Scientist: The target is an enoyl reductase (ER) domain-containing protein from leotiomyceta, possibly just one domain of it.

Target: MKSVIVKAHPLRCEIIDTPIPQPGPDEVLIKVIFCASNPRDWKAPDHLIPGIEINQGNEMSGIVEAVGNNVYEFQKGDRVAAAHPMQTENGTYAEYATAPVNTCFLLPPNISFEEASTIPFALCTAAIGLYQRLKIPFPTSPESTQVQPPLIIYGGGSSIGAFTLKLAKFGRFEKVIVVCGSGRPYIESLGVATDFVDYRNCNVVSDLKAALGGKKCFHAVDAINDSNSFRHLSQVLAPEGSCISVYLPRLDYSDIPPWISVGITFFGTVHNENMDFAYALFRLVGRWIAEGKMSGHPYEVLPHGLESVERGLWMLKDGSVSAKKLIYKVSDTPGISPV

Starting minibinder: GIDEKLEEAVKELKELVDDNEDNDDEEFLKKLERIAMRITVEVLFFLQKAEQKLAAGDDDDEEEIKEQIEIFKELLAILKEIQENIARRLRKVR

The predicted pose of the binder on its target:
């Protein structure tokens, strides 16, 4: 099968022929229809894990081809979206990829493979931040019907910020305040935020305080993770019991005052401490999509399938991608038979 | 099948909760919460599969699928009561 190896210094991709992988006991083998890129896919070989040269694809949508011996929830022919374990062989930039069942969900008829390929990583990362780090009640919990204090989402234009907003719809908040810039039209169209603050203005702290209307705020999602976002949030969060969910595991967070808890949110925890949480989330997401309560992120399909993965990763590295995910139709790859 | 397996799992969980009404140990209650959540999401998942199968209309087992759907809905009602019991008890130990 065709598979993509991501290399660094310089960033380059090599399409190779490799055997079709076998699923482990708790895994599914998926015929990949669409795979999606994330910034980590070029960052891992570049500077996070020196010398690593593997298929860096981590999410996909496709059709189950085979299942491991312990798998009873999925069967051959199921339409699914899934995440592949980080830093392992048999990644999603390929004709076939494996995924553990705890990060695989069944697609209802009302979502395309294109849209579905945008969901596994960003939705799960946002959910860990909201439900595990900020400890907002999970949607199936009896406590989810209680009105929560205001939530601030700093960086609403990012996929993490956008999925956090979509997840917030399952709870009840006194206010949902989104700090965003050029991404505001999309975020506003979701119909969940109660207030918007433009971070490009010189009065962000006073605008946040005005949006709060004198209410205490204990929880923020910071999808930007810079000195400005830390400073702005520190001046508006309550002095006791506050927590910020952050999304860069190797960043220095010492600019956040010590009375604010820092919840470092990392997708890779679905392989250990968040394994059961991811299982629960991925069993619900298909239902939420069927009911019209969850949807994917805006996307662009690059031409020529897997041959465009290198170009897509350069676009991400150069910062030329805004408010959308890059996805690839694997059957468009030269030398791969359609369907 | 899966409906019988899930019925048994819910019955066992309900007995465990009822037999331990006086056990307010926080770690025990958190364990029950995790088990209840796990079973709840499994029932919801198989309910989704059954509903999608029924809507497709290609299955000769339509009446069996309808019966499974009703079983899963009944299990969800029991699980909701169990989750509310556990949540109420957890609030008391905080």
């Amino acid at each position: 099968m065709k598979s993509v190896i991501v290399k660094a210094h310089p960033l380059r991709c090599e399409i190779i022929d490799t055997p079709i992988p076998q699923p482990g006991p708790d895994e599914v083998l998926i015929k990949v229809i669409f795979c999606a890129s994330n910034p980590r896919d070029w960052k891992a070989p570049d500077h996070l894990i020196p010398g690593i040269e593997i298929n860096q694809g981590n999410e996909m949508s496709g059709i189950v081809e085979a299942v491991g011996n312990n798998v009873y929830e999925f069967q051959k022919g199921d339409r699914v979206a899934a995440a592949h374990p980080m830093q392992t062989e048999n990644g999603t930039y390929a004709e076939y990829a494996t995924a553990p069942v705890n990060t695989c969900f069944l697609l209802p008829p009302n979502i395309s493979f294109e849209e579905a390929s945008t969901i596994p990583f960003a939705l799960c990362t946002a959910a860990i931040g909201l439900y595990q780090r900020l400890k907002i009640p999970f949607p199936t919990s009896p406590e989810s019907t209680q009105v929560q204090p205001p939530l601030i989402i700093y960086g609403g234009g990012s996929s993490i910020g956008a999925f956090t907003l979509k997840l917030a719809k399952f709870g009840r908040f006194e206010k949902v305040i989104v700090v965003c810039g050029s991404g505001r039209p999309y975020i506003e169209s979701l119909g969940v935020a109660t207030d918007f603050v433009d971070y490009r203005n010189c009065n962000v702290v006073s605008d946040l305080k005005a949006a709060l209307g004198g209410k205490k705020c204990f929880h923020a999602v910071d999808a930007i993770n810079d000195s400005n976002s830390f400073r702005h949030l520190s001046q508006v969060l309550a002095p006791e019991g506050s927590c910020i969910s952050v999304y860069l595991p190797r960043l220095d967070y010492s600019d956040i005052p010590p009375w604010i808890s820092v919840g470092i949110t990392f997708f890779g925890t679905v392989h250990n401490e968040n394994m059961d949480f991811a299982y629960a989330l991925f069993r619900l997401v298909g239902r939420w999509i069927a009911e019209g309560k969850m949807s994917g992120h805006p996307y662009e399909v690059l031409p020529h399938g897997l041959e465009s993965v290198e170009r897509g990763l350069w676009m991400l590295k150069d910062g030329s991608v805004s408010a959308k995910k890059l996805i690839y139709k694997v059957s468009d790859t030269p030398g791969i038979s359609p369907v | 099948g899966i409906d019988e397996k899930l019925e048994e799992a819910v019955k066992e969980l309900k007995e465990l909760v009822d037999d331990n009404e006086d056990n307010d140990d926080e770690e025990f209650l958190k364990k029950l919460e995790r088990i209840a959540m796990r079973i709840t999401v499994e029932v919801l998942f198989f309910l989704q599969k059954a509903e999608q199968k029924l809507a497709a209309g290609d299955d000769d087992d339509e009446e069996e699928i309808k019966e499974q759907i009703e079983i899963f809905k009944e299990l969800l009602a029991i699980l909701k009561e169990i989750q509310e019991n556990i949540a109420r008890r957890l609030r008391k130990v905080r």

How does this 94-residue binder sit?

Colleague: Every structure and outcome here is computed rather than measured. The binder's second helix supplies most of the interface, lying against the target helix that carries Tyr279 through Arg287 and reaching the target's Tyr72 and Leu106. The first helix also touches Tyr72, while the third meets the target loop at Pro142 and Glu143. This design is our initial reference, and any mutant that outperforms the reference replaces it.

Scientist: What does L44Y do?

Colleague: Binder Leu44, on the second helix, rests against target Leu284 and Arg287. The substitution is computed to be unfavorable. Tyrosine keeps both partners, so the contacts don't explain why.

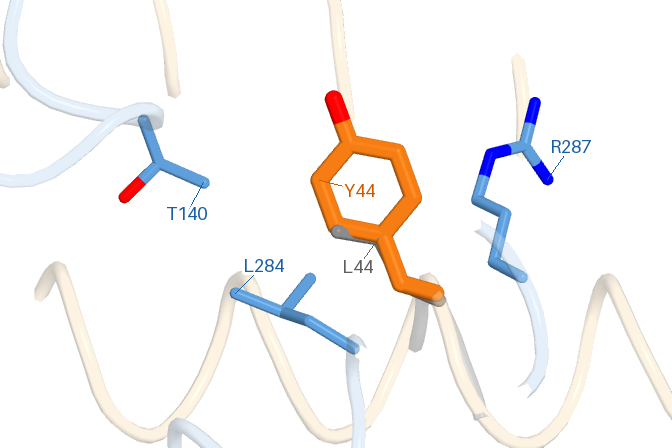
L44Y beside target Thr140, Leu284 and Arg287, with the old side chain gray, the new one orange and target residues blue. Here and below, any dashes link polar atoms that lie close in one sampled model; the text counts only contacts that most of the models share.

Scientist: And R38V, on the same helix?

Colleague: Binder Arg38 lies against target Tyr279. With valine, the modelled interaction gets weaker. Val38 touches target Asp276 and Tyr279, but binder Met37 shifts from target Thr140 to Ala280, and binder Lys49 loses its salt bridge to target Asp78. Those indirect changes may be the cost.

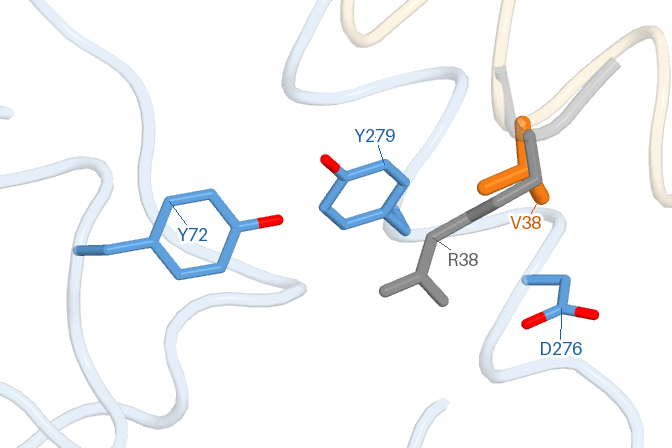
R38V with target Tyr72, Asp276 and Tyr279.

Scientist: What about I2V, on the first helix?

Colleague: Binder Ile2 touches target Tyr72. This mutant is expected to be a weaker binder. Valine, one carbon smaller, makes no lasting contact and probably cannot reach the ring.

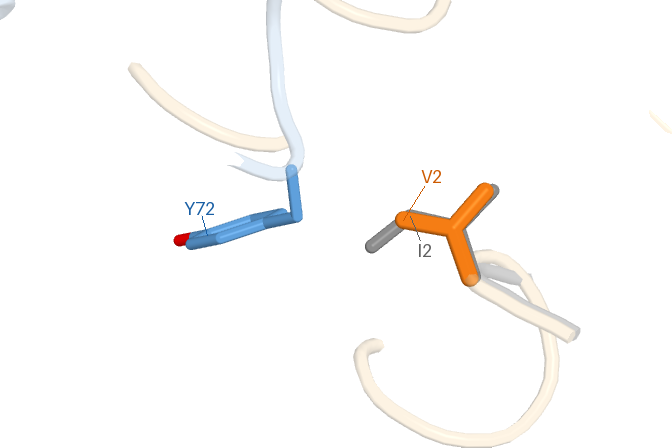
I2V with target Tyr72.

Scientist: How does V41A fare?

Colleague: Binder Val41, midway along the second helix, faces target Tyr279, Ala280, Arg283 and Leu284. The modelled interface improves greatly, and this mutant becomes the reference. Alanine touches only Ala280 and Leu284. Binder Met37 gains target Phe277 and Ala280, and binder Lys5 reaches target Tyr72, although a few contacts go, including the salt bridge to target Asp78. A lone methyl group may let the helices settle together more comfortably.

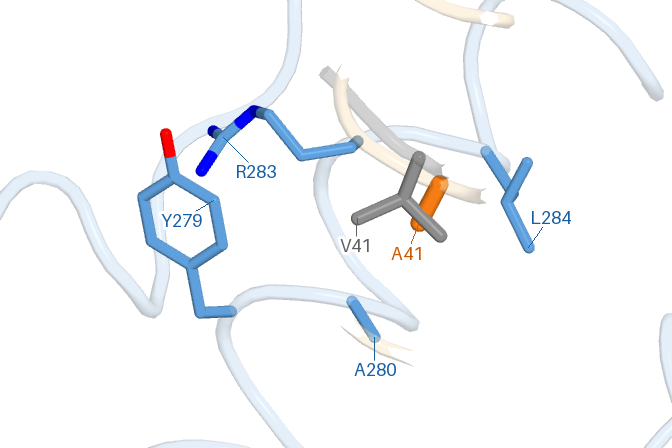
V41A with target Tyr279, Ala280, Arg283 and Leu284.

Scientist: What happens with A41D?

Colleague: It replaces the methyl lying against target Ala280 and Leu284, and is computed to be highly unfavorable. No reliable bound arrangement emerges. Burying a carboxylate against nonpolar side chains is likely too costly.

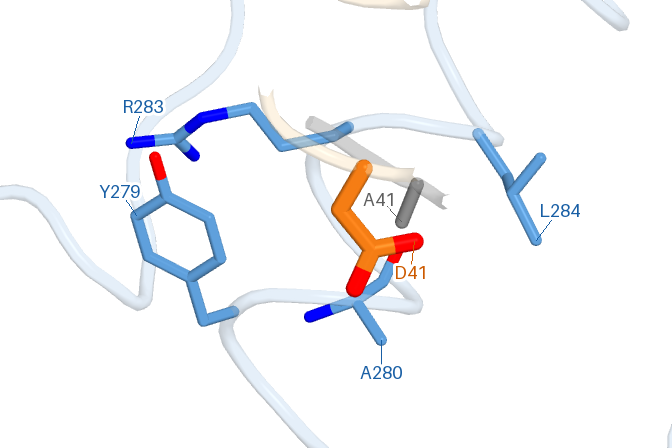
A41D with target Tyr279, Ala280, Arg283 and Leu284.

Scientist: And K5I?

Colleague: In the reference, binder Lys5 leans on target Tyr72. The modelled interface deteriorates. Isoleucine has no persistent partner, and binder Leu44 loses a backbone hydrogen bond to target Arg287. Lysine's long, flexible chain may reach where a branched one cannot.

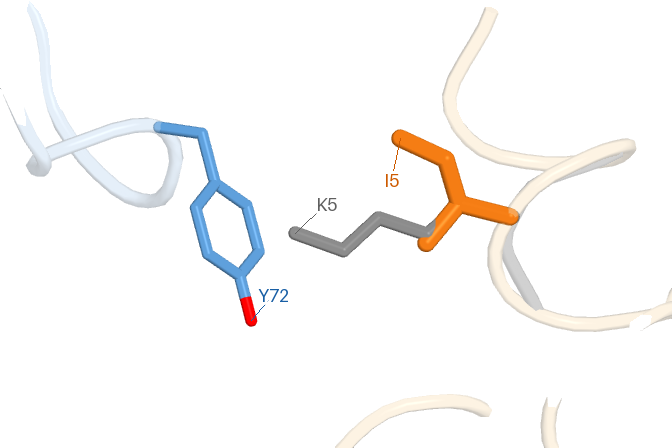
K5I with target Tyr72.

Scientist: What does K49Y change?

Colleague: Binder Lys49 hydrogen-bonds to the backbone of target Glu73 and touches target Leu106. A weaker binder is expected. Tyrosine keeps Leu106 and hydrogen-bonds to target Gln75 and Asp78 instead, but binder Ile2 and Lys5 both leave target Tyr72. Accommodating the ring may pull the first helix away.

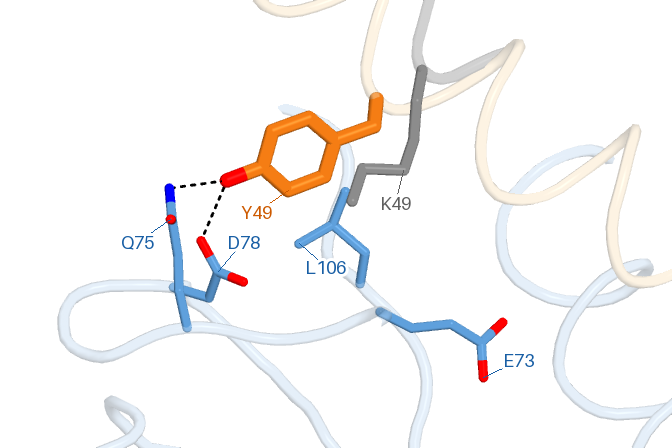
K49Y with target Glu73, Gln75, Asp78 and Leu106.

Scientist: How about R38E+A41S+F45I+R91L?

Colleague: Binder Arg38 and Arg91 form salt bridges with target Asp276 and Glu143, respectively. Binder Ala41 meets target Ala280 and Leu284, and binder Phe45 covers target Glu73, Leu106 and Arg283. The modelled interaction gets much weaker, leaving no trustworthy placement. Glutamate might repel Asp276, but no single substitution can be blamed.

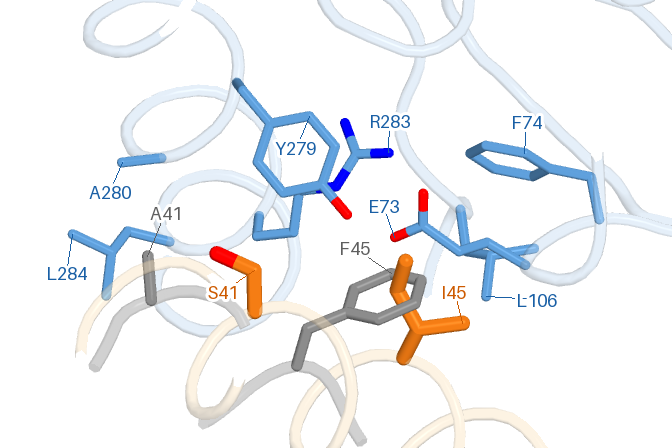
F45I and A41S with target residues including Leu106, Ala280, Arg283 and Leu284.

Scientist: And F45L alone?

Colleague: This removes the aromatic ring lying across target Glu73, Leu106 and Arg283. It is computed to be unfavorable. Leucine keeps Glu73 and Arg283 but misses Leu106, and binder Ala41 shifts off target Leu284. The broader ring seems better able to span this patch.

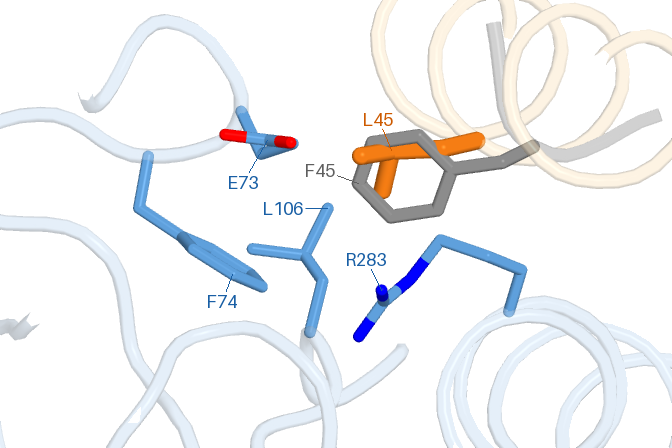
F45L with target Glu73, Phe74, Leu106 and Arg283.

Scientist: What about A41L?

Colleague: Again the starting point is binder Ala41 against target Ala280 and Leu284. The modelled interface deteriorates sharply. Leucine adds target Tyr279 and Arg283, yet the first helix loses target Tyr72 and binder Met37 loses target Phe138. Like the original valine, it probably props the helices apart, so more local contact need not mean a better fit.

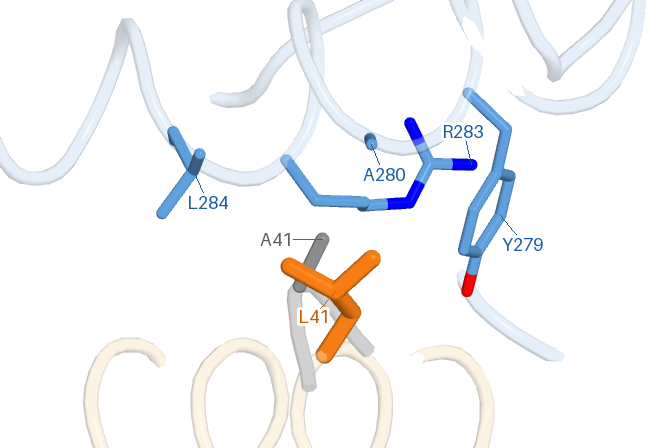
A41L with target Tyr279, Ala280, Arg283 and Leu284.

Scientist: How does R38V+L44Y+I69K+K80R compare?

Colleague: Binder Arg38 pairs with target Asp276 and touches Tyr279, while binder Leu44 meets target Leu284 and Arg287. Ile69 and Lys80, on the binder's third helix, have no stable target partners. The modelled interaction gets stronger, and all four substitutions join V41A in the reference.

Val38 keeps both neighbours without the salt bridge, Tyr44 adds target Thr140, and Lys69 and Arg80 remain unengaged. Binder Arg34 gains a hydrogen bond to target Gln132, and binder Lys49 recovers its bridge to target Asp78. R38V and L44Y were each unfavorable in the starting design, so they may depend on Ala41 or each other, though the third-helix substitutions could also contribute.

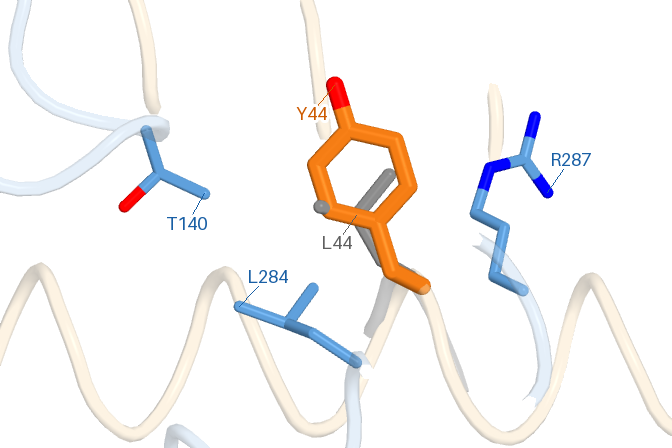
L44Y with target Thr140, Leu284 and Arg287.

Scientist: And A41I+F45Y+F46K+Q52D?

Colleague: Besides Ala41, this alters binder Phe45 and Phe46, which together cover the target loop from Tyr72 to Phe74, and binder Gln52, which hydrogen-bonds to the target's Leu107 backbone and touches Pro108 and Pro109. The mutant is expected to be a far weaker binder, and its position on the target is uncertain. Crowding by Ile41 would fit the earlier pattern, but its effect isn't isolated.

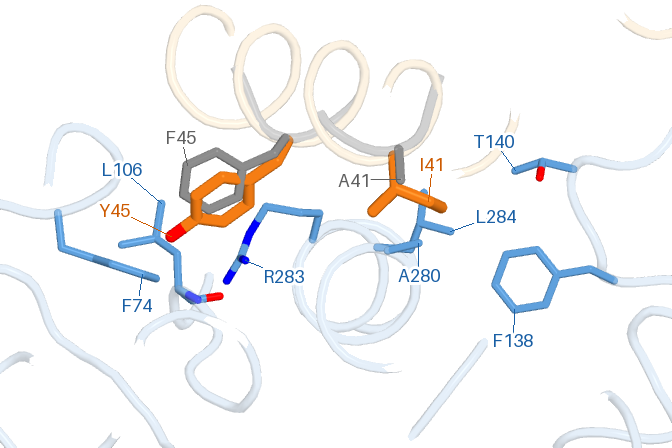
A41I and F45Y laid onto the reference pose, with target residues including Phe74, Leu106, Ala280 and Leu284.

Scientist: What does E51Y do?

Colleague: Binder Glu51 forms a salt bridge with target Arg287. The substitution is computed to be strongly unfavorable, with no dependable docking arrangement. Neutral tyrosine cannot replace the charge pair, which may anchor this end of the helix.

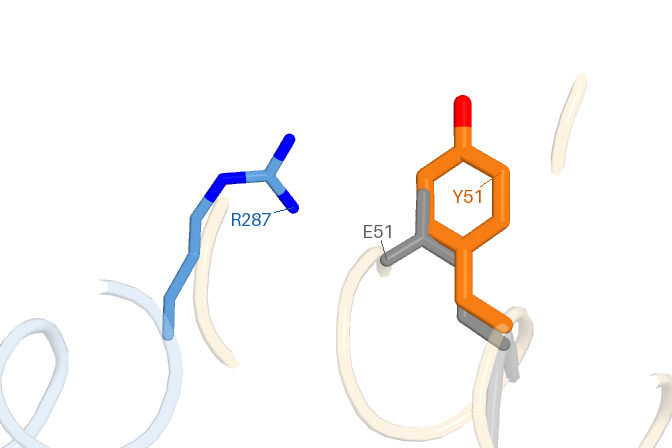
E51Y laid onto the reference pose, with target Arg287.

Scientist: What about M37H+V38K+A41V+Y44D?

Colleague: These binder residues line the target helix: Met37 at Phe277 and Ala280, Val38 at Asp276 and Tyr279, Ala41 at Ala280 and Leu284, and Tyr44 at Leu284 and Arg287. The modelled interface deteriorates severely. His37 hydrogen-bonds to target Thr140 and Asp44 pairs with Arg287, but they give up Phe277, Ala280 and Leu284 between them. Lys38 only grazes Asp276, and Val41 adds target Arg283. The new polar contacts apparently cannot offset lost nonpolar packing and added bulk, though individual effects are unresolved.

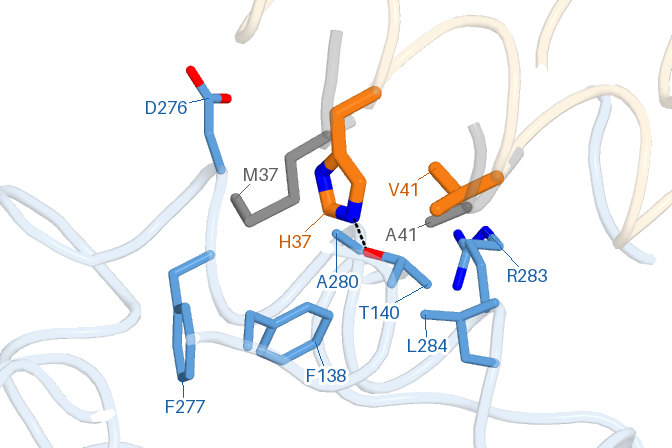
M37H and A41V with target residues including Phe138, Thr140, Phe277, Ala280 and Leu284.

Scientist: And I2F+A41G+E42D+A87R?

Colleague: Binder Ile2 touches target Tyr72, binder Ala41 meets target Ala280 and Leu284, binder Glu42 hydrogen-bonds to target Tyr72 and Tyr279, and binder Ala87 brushes target Pro142 and Glu143. The modelled interaction gets far weaker. Phe2 keeps Tyr72, Asp42 keeps both hydrogen bonds, and Arg87 gains a salt bridge to Glu143. Gly41, however, loses both partners and only skims target Arg283. Glycine may leave a gap and loosen the helix, but it is one of four changes.

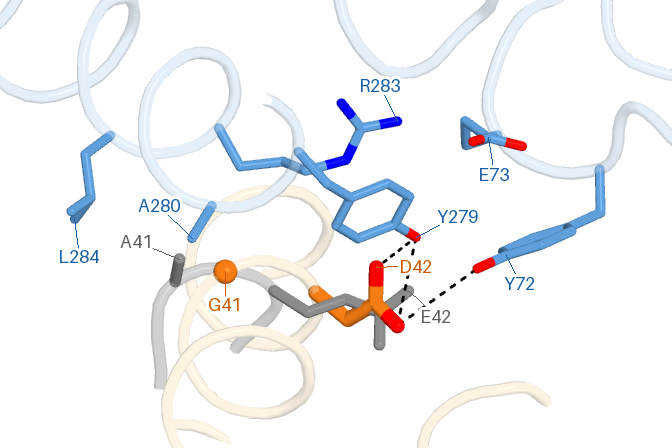
E42D and A41G with target residues including Tyr72, Tyr279, Ala280 and Arg283.

Scientist: Which design comes out best overall?

Colleague: The one carrying R38V+V41A+L44Y+I69K+K80R, which is expected to be a much stronger binder than the starting design and has a confidently predicted interface.

Its sequence: GIDEKLEEAVKELKELVDDNEDNDDEEFLKKLERIAMVITAEVYFFLQKAEQKLAAGDDDDEEEIKEQKEIFKELLAILREIQENIARRLRKVR

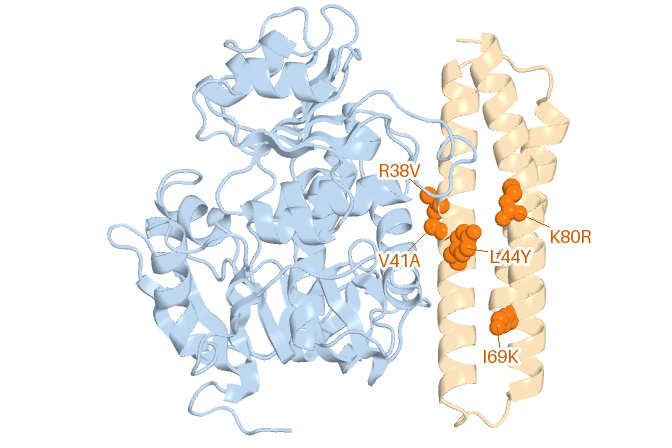
The final complex, with the target pale blue, the binder pale orange and side chains that differ from the start as orange spheres.

Scientist: So what does this target want from a binder?

Colleague: The predictions favor a closely seated second helix, above all with alanine at binder position 41, opposite target Ala280 and Leu284. They also favor the binder's aromatic Phe45 reaching target Leu106, acidic Glu51 pairing with target Arg287, and Lys49 near target Glu73 and Asp78. On the first helix, Ile2 and Lys5 are preferred to the shorter replacements tried near target Tyr72. Binder Met37, Val38 and Tyr44 supply packing along the target helix, although the last two are supported only in combination. The predictions argue against bulk or negative charge at position 41, probably against glycine there too, and against gaining local contacts at the expense of the wider fit.